The target is an M23 family metallopeptidase from Acidobacteriota, and the sequence used here may be just one domain of the protein. The binder is a 119-residue nanobody.

Target sequence: MKTIICLVLSVICSTAAWAQKDTWRRATDTELGALLPARAPVEKEHIETEMRTASGIVDRHGHYIAGVILITAGYSAEGKYSHYLVVQAPIKIGGVALKPGEYVFGYTHKSDSLAVHFNVAATGALVGTTEARLLPPHTVVESLHIWPPADKPLFQIGRFGIPYELGEE

Starting nanobody: EVQLVESGGGLVQPGGSLRLSCAASGRTSSILAIGWFRQAPGQEREFVALIRWFTGSTDYSDSAKGRFTISRDNAKNTVYLQMNSLKPEDTGVYFCAAAVPDDAGELYWGQGTQVTVSS

Predicted complex (target, then binder):
Amino acid sequence: MKTIICLVLSVICSTAAWAQKDTWRRATDTELGALLPARAPVEKEHIETEMRTASGIVDRHGHYIAGVILITAGYSAEGKYSHYLVVQAPIKIGGVALKPGEYVFGYTHKSDSLAVHFNVAATGALVGTTEARLLPPHTVVESLHIWPPADKPLFQIGRFGIPYELGEE
Amino acid sequence: EVQLVESGGGLVQPGGSLRLSCAASGRTSSILAIGWFRQAPGQEREFVALIRWFTGSTDYSDSAKGRFTISRDNAKNTVYLQMNSLKPEDTGVYFCAAAVPDDAGELYWGQGTQVTVSS
């Protein structure tokens, strides 16, 4: 009796969780171009972005999580940050909690992984660090791809990936 | 359901100036950016300038840089295009367009305003 009731409730809860995952979709190129700046404010600089690398997701309320490569040659950010990130809904990327705001991230290579650091874009204050793990062989290499959670909750940087978790709606 | 109404077009001599307006109404809280595009007879619609709603970041086409300035009046939900040093090749219909959250990536277009630059 209890087991049958728990099974039915689990199905209902799974259906609700599935519906919430389906509310996040891939952001279109038009949306990304309208959201992400051509010159991103990073600390005391305004750094050009490479919009062709933009990737993001959006919920049913119009809240984006999206990133783009920074063209850092000639800026103090060179060698320090590689990407600009807009967060409009709470997300944990590899356990690093990002509340709504603007961030930058960079990475250093370790043997089989990247050490990734997230910083507040305006101040450079460190938010946290995590590890991006090498993806399976023959994975399509993408400079940045924030996968929709229904596909896979993966934050991809080149051949490396970081699992992410979105907040509940 | 964002509605856009352009105004300020007209006839002007080469070297002159015009200020176009794009008034937004409806669900304006959804706007991510407003841009200007233009279309000369027999040509495709081409990008001129845009302003992003939340950051204020702007982009210009090569032909607009240094001559045109896009700006926004938040109090009126209005975007302006100040066009200086106008040339005959700037002649065309000028459209404003709004980017909003949309899974097809479509823009919301105004009706257009005619700009004619001739002596």

Residues are numbered sequentially along each chain, without an antibody numbering scheme. All structures and effects on binding are computed estimates that have not been tested experimentally.

The site centers on a short target helix containing T30, E31, G33 and A34, followed by a loop with L36 and P37. Neighboring strands contribute R25, G62 and Y64. In the starting model, the nanobody's CDR1 rests on the helix, CDR2 meets the helix end and the loop, and CDR3 spans the helix and strands. Every mutation below is in the nanobody.

## Design 1: A33T+P101L

A33T+P101L is predicted to weaken binding greatly. In the starting design, A33 of CDR1 sits against target A34, and P101 of CDR3 lies on target G62 and Y64. The variant cannot be placed reliably on the target. Both side chains grow and CDR3 loses a rigid proline, but the pair does not reveal which change matters.

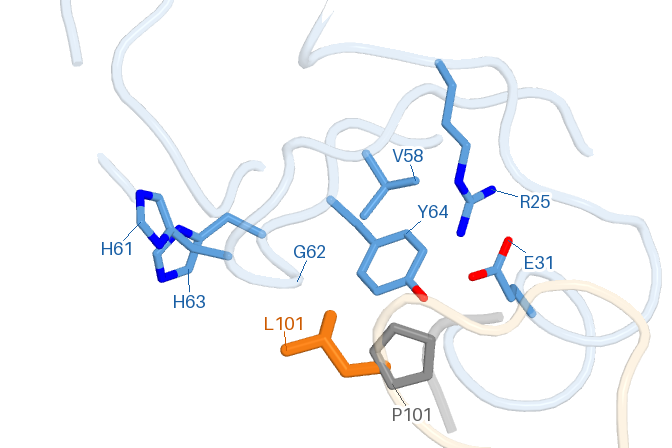
P101L overlaid on the earlier pose near target E31, G62 and Y64, with the old side chain gray, the new one orange and target residues blue. These views use one predicted model apiece and draw its polar contacts as dashes; some don't hold up in repeat predictions, and the text doesn't count them.

## Design 2: V100G

With V100G, the design ranks far below the start. V100 in CDR3 only grazes target E31, yet the glycine variant has no dependable binding pose. So small a contact does not explain the loss. Valine may instead support the loop's shape, which glycine would loosen.

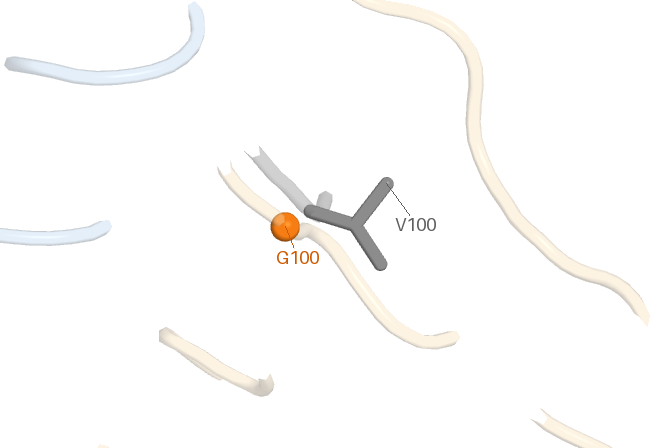
V100G, with no target residue close enough to be drawn.

## Design 3: A99G+D103I

The predicted effect of A99G+D103I is strongly negative. In CDR3, A99 lightly brushes target T30 and A34, while D103 rests against target R25. The variant's placement is uncertain. Glycine adds flexibility and isoleucine puts a hydrophobic group where an acid faced arginine, so either could be responsible.

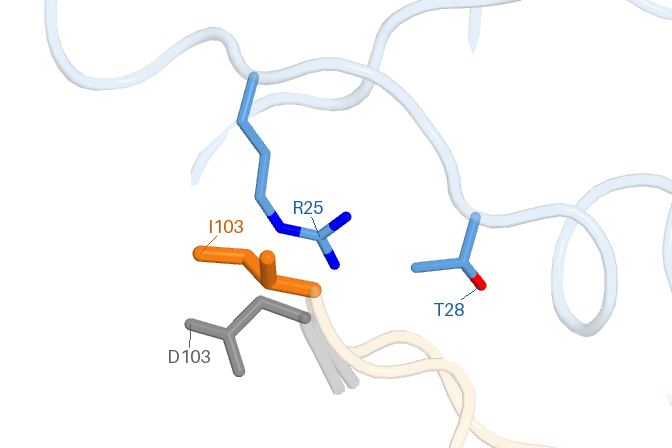
D103I overlaid on the earlier pose, beside target R25 and T28.

## Design 4: A99V

A99V is predicted to strengthen binding. Where alanine scarcely reached target T30 and A34, valine packs against both. Its extra methyl groups probably fill space beside the helix, and the gain comes despite the loss of a hydrogen bond from the nanobody's G105 backbone to target T30. This becomes the best design so far, and V99 is carried forward.

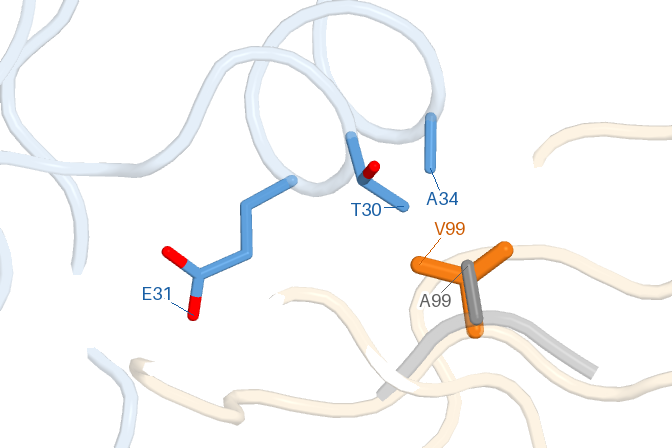
A99V beside target T30, E31 and A34.

## Design 5: A33F

The modelled interaction gets much weaker with A33F. The CDR1 alanine lies directly against target A34, and with phenylalanine no reliable pose emerges. An aromatic ring is probably too large for a place where the two chains approach so closely.

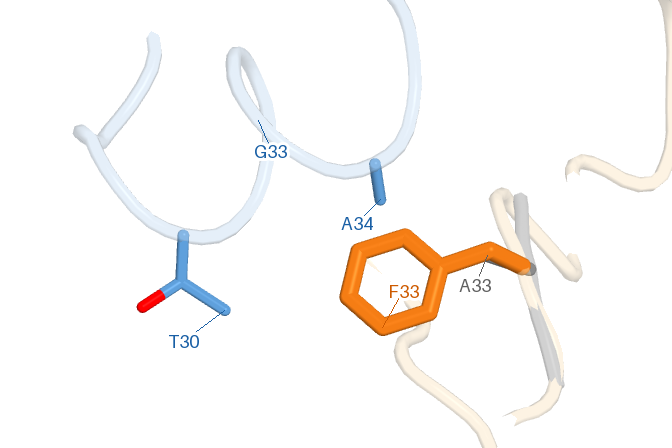
A33F overlaid on the earlier pose, near target T30, G33 and A34.

## Design 6: S57R+D103T

S57R+D103T ranks far lower than the best design so far. In CDR2, arginine keeps the serine's contact with target P37 and also reaches P41. In CDR3, threonine still lies against target R25. These contacts do not account for the drop. Both mutations make the nanobody more positive near target arginines (R39 and R25), which might be unfavorable, but their effects cannot be separated.

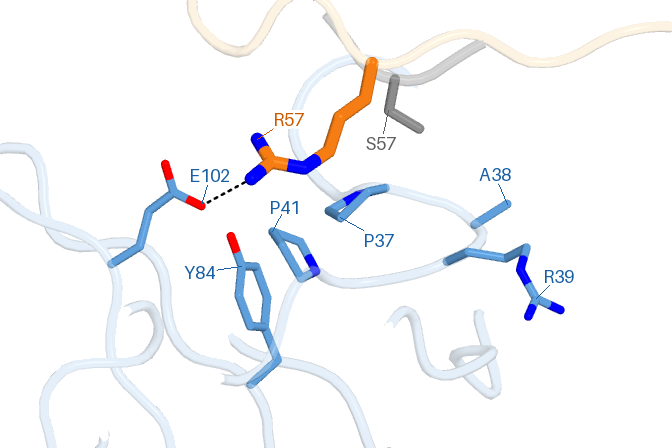
S57R near target P37, A38, R39 and P41.

## Design 7: D102Y

D102Y is predicted to destabilize the complex severely. The nanobody's D102 forms a hydrogen bond to target E31 through its backbone, and the tyrosine variant has no trustworthy pose. A backbone bond depends on exact loop placement, which a bulky ring may disturb.

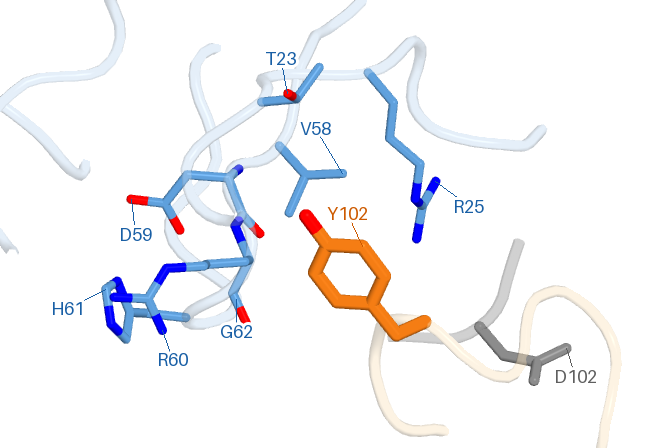
D102Y near target R25, V58, D59, R60 and H61.

## Design 8: V99T

For V99T, the predicted effect is negative. Threonine packs against target T30 and A34 just as valine does, so the contacts alone show no difference. The two are similar in shape, but threonine has a hydroxyl in place of one methyl. This suggests that the spot favors a nonpolar surface, and V99 stays.

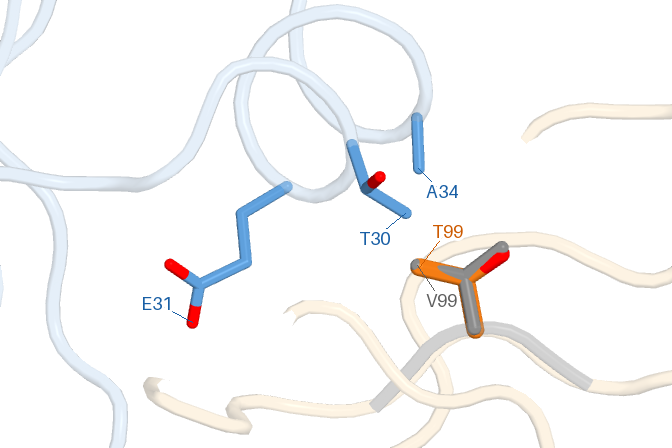
V99T beside target T30, E31 and A34.

## Design 9: P101I

P101I is predicted to weaken binding sharply. Proline lies against target G62 and Y64, whereas the isoleucine variant cannot be positioned with confidence. Hydrophobicity alone is evidently insufficient here. Proline's compact ring probably both suits the tyrosine surface and holds CDR3 in shape, which also fits the result of the pair containing P101L.

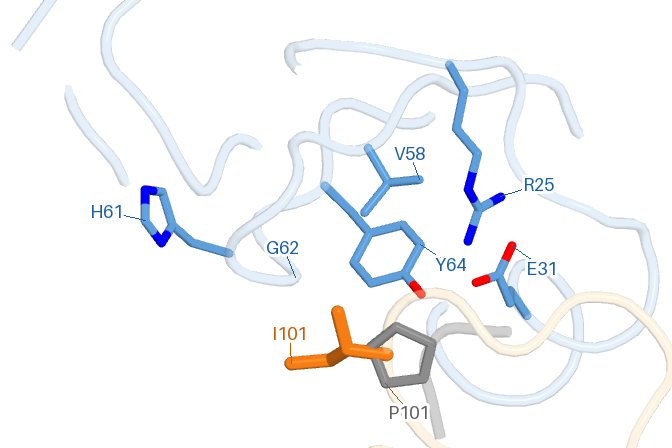
P101I overlaid on the earlier pose, near target E31, G62 and Y64.

## Design 10: R52F

R52F drops the design far down the ranking. R52 in CDR2 forms hydrogen bonds to the backbone of target G33 and L36 and lies along A34, L36 and P37. With phenylalanine, the pose is unresolved. Arginine can donate hydrogen bonds to the carbonyls exposed at a helix end, and a phenyl ring cannot, which likely explains the loss.

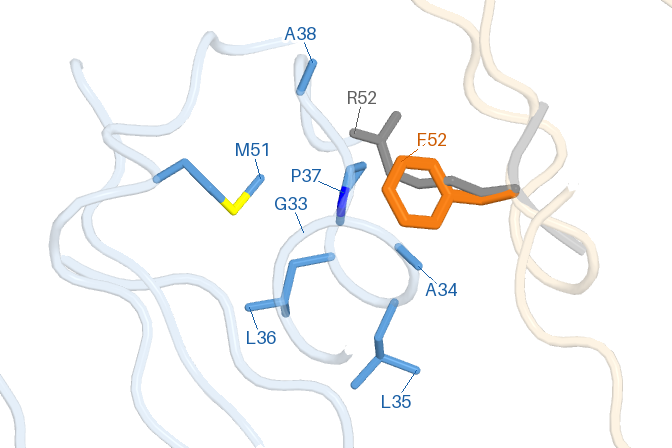
R52F overlaid on the earlier pose, near target G33, A34, L36 and P37.

## Design 11: A33T

On its own, A33T is predicted to destabilize the complex greatly. Alanine's close fit against target A34 gives way to an uncertain pose. As with phenylalanine, crowding is a plausible cause, even though threonine is only modestly larger. This mutation may have been enough to cause the drop in design 1.

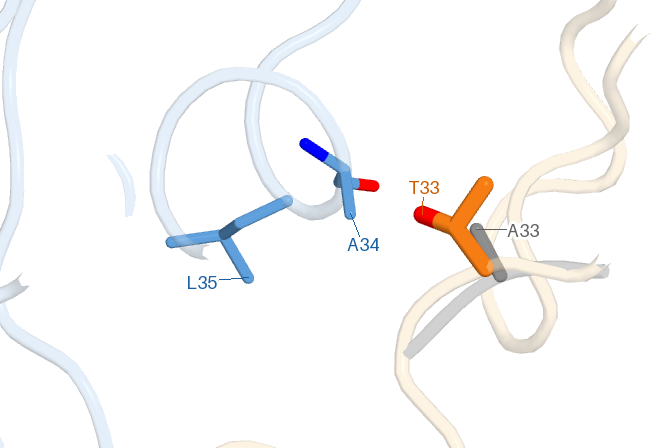
A33T overlaid on the earlier pose, beside target A34 and L35.

## Design 12: V99P+D103I

Combining V99P+D103I makes the modelled interaction far weaker. V99 had been packing against target T30 and A34, and D103 against target R25, but the variant finds no convincing pose. Proline could distort the base of CDR3. D103I is also shared with design 3, yet it never appears alone, so its role remains open.

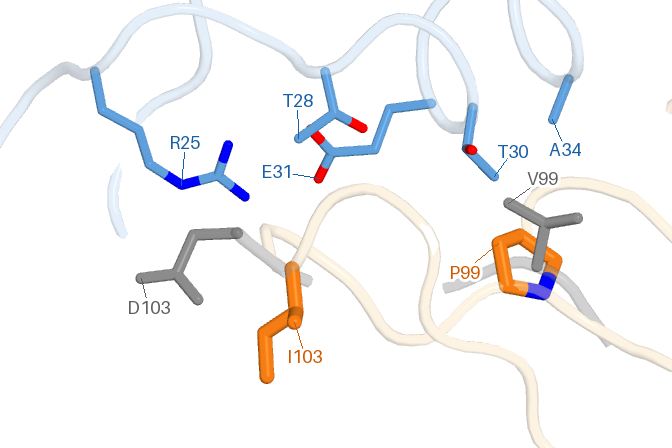
V99P+D103I overlaid on the earlier pose, near target R25, T30, E31 and A34.

## Design 13: F54Y

F54Y is predicted to stabilize the complex. Phenylalanine in CDR2 makes only a glancing contact with target Q88. Tyrosine packs against target L35, V86 and E102 and forms a hydrogen bond to that glutamate. The added hydroxyl probably anchors the ring where it can cover the nonpolar side chains. Y54 joins V99 in the best design so far.

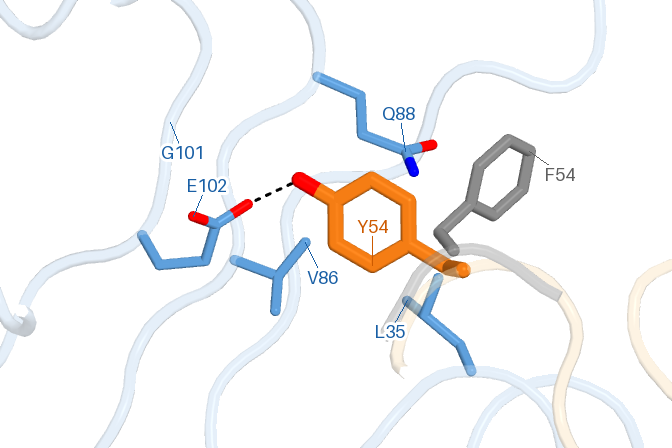
F54Y among target L35, V86, Q88 and E102.

## Design 14: T55P

The predicted effect of T55P is large and negative. Threonine in CDR2 rests against target P37, while proline hardly reaches it. Proline also removes a backbone NH and restricts the turn, so it may reshape the loop that carries R52 and Y54.

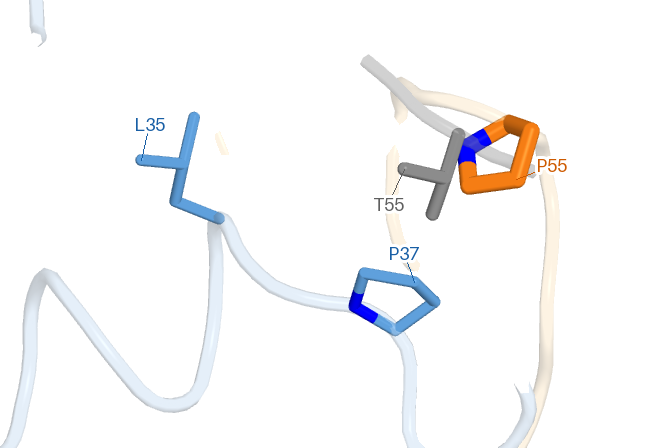
T55P near target L35 and P37.

## Design 15: R52L

With R52L, binding is predicted to weaken substantially. Arginine bonds to the backbone of target G33 and L36 and contacts A34, and leucine leaves the model without a reliable pose. Both an aromatic and an aliphatic replacement now give this result, supporting the inference that arginine's reach and hydrogen bonding are what count.

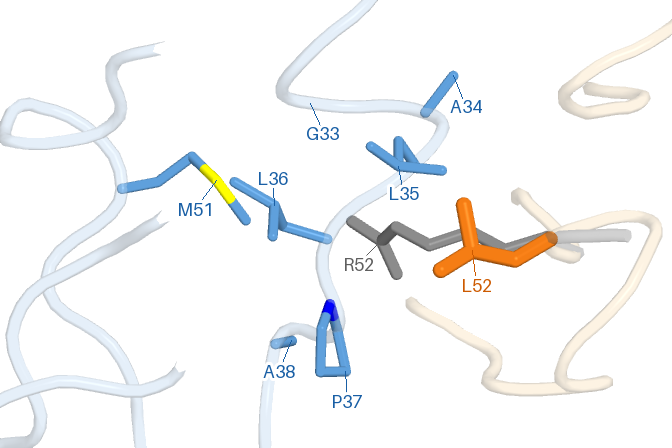
R52L overlaid on the earlier pose, near target G33, A34, L36 and P37.

## Design 16: G105T

G105T ranks much lower than the best design so far. The CDR3 glycine skims target T28 and T30, and threonine keeps only a faint contact with T30. That difference is too small to explain the outcome. The loop may need a backbone conformation that glycine adopts more easily than a branched residue.

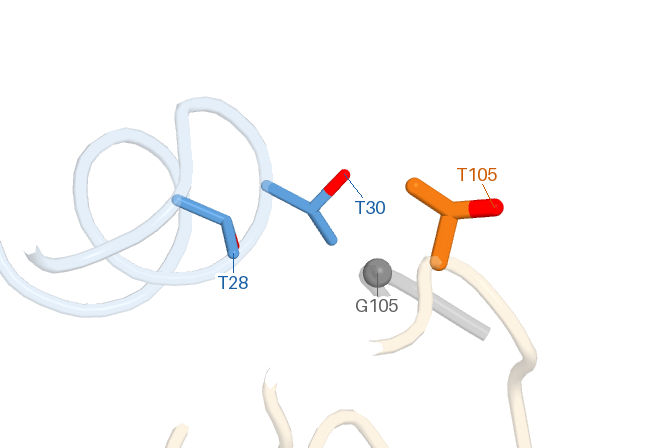
G105T near target T28 and T30.

## Design 17: D102S+D103Q

The modelled interaction gets stronger with D102S+D103Q. The nanobody's S102 retains the backbone hydrogen bond to target E31, and Q103 rests against target R25 as the aspartate did. The unchanged contacts leave the gain unexplained. Removing two negative charges may ease repulsion from E31 while keeping the loop polar, but neither mutation can be credited separately. Both are kept.

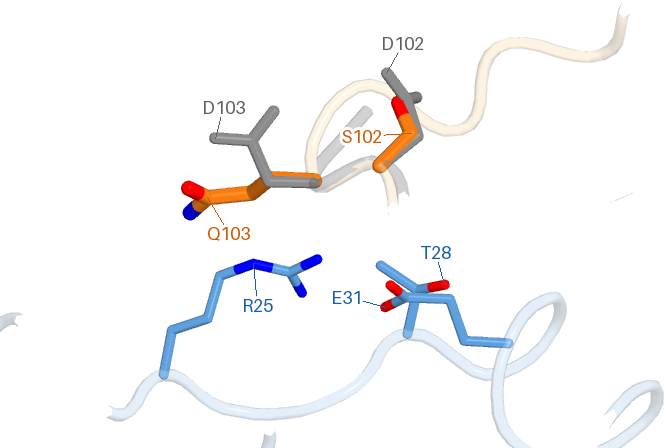
D102S+D103Q near target R25, T28 and E31.

## The resulting design

The best design overall is F54Y+A99V+D102S+D103Q. It ranks far higher than the start, and its interface is predicted with confidence.

Final nanobody: EVQLVESGGGLVQPGGSLRLSCAASGRTSSILAIGWFRQAPGQEREFVALIRWYTGSTDYSDSAKGRFTISRDNAKNTVYLQMNSLKPEDTGVYFCAAVVPSQAGELYWGQGTQVTVSS

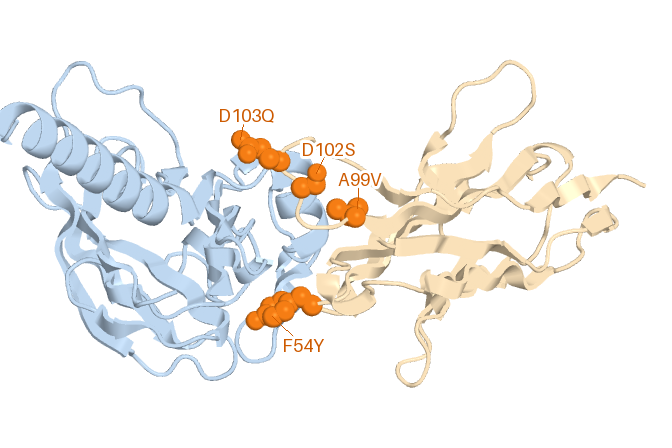
The final complex, with the target pale blue, the nanobody pale orange and side chains that differ from the start shown as orange spheres.

## What this target favors

The predictions favor a close fit around target A34, which the nanobody's L32, A33, R52 and V99 all contact. Position 33 does best as a small alanine, and position 99 as a nonpolar valine, ahead of both alanine and threonine. L32 also touches target E31 and Y64, but was never varied.

In CDR2, the models favor arginine at 52 for bonding to the target backbone at G33 and L36. Tyrosine at 54 combines packing on target L35, V86 and Q88 with a hydrogen bond to target E102. T55 and S57 lie against target P37, and in the final model S57 also bonds to the backbone of target A38.

In CDR3, they favor proline at 101 against target Y64, followed by the neutral polar pair S102 and Q103 facing target E31 and R25. V100 and G105 appear worth keeping despite their minimal contact, possibly because they shape the loop.

The predictions argue against larger residues at 33, hydrophobic replacements at 52, proline at 55, isoleucine at 101 and a bulky ring at 102. Arginine at 57, glycine or proline at 99, leucine at 101, and isoleucine or threonine at 103 also warrant caution, though they appear only in pairs that rank lower.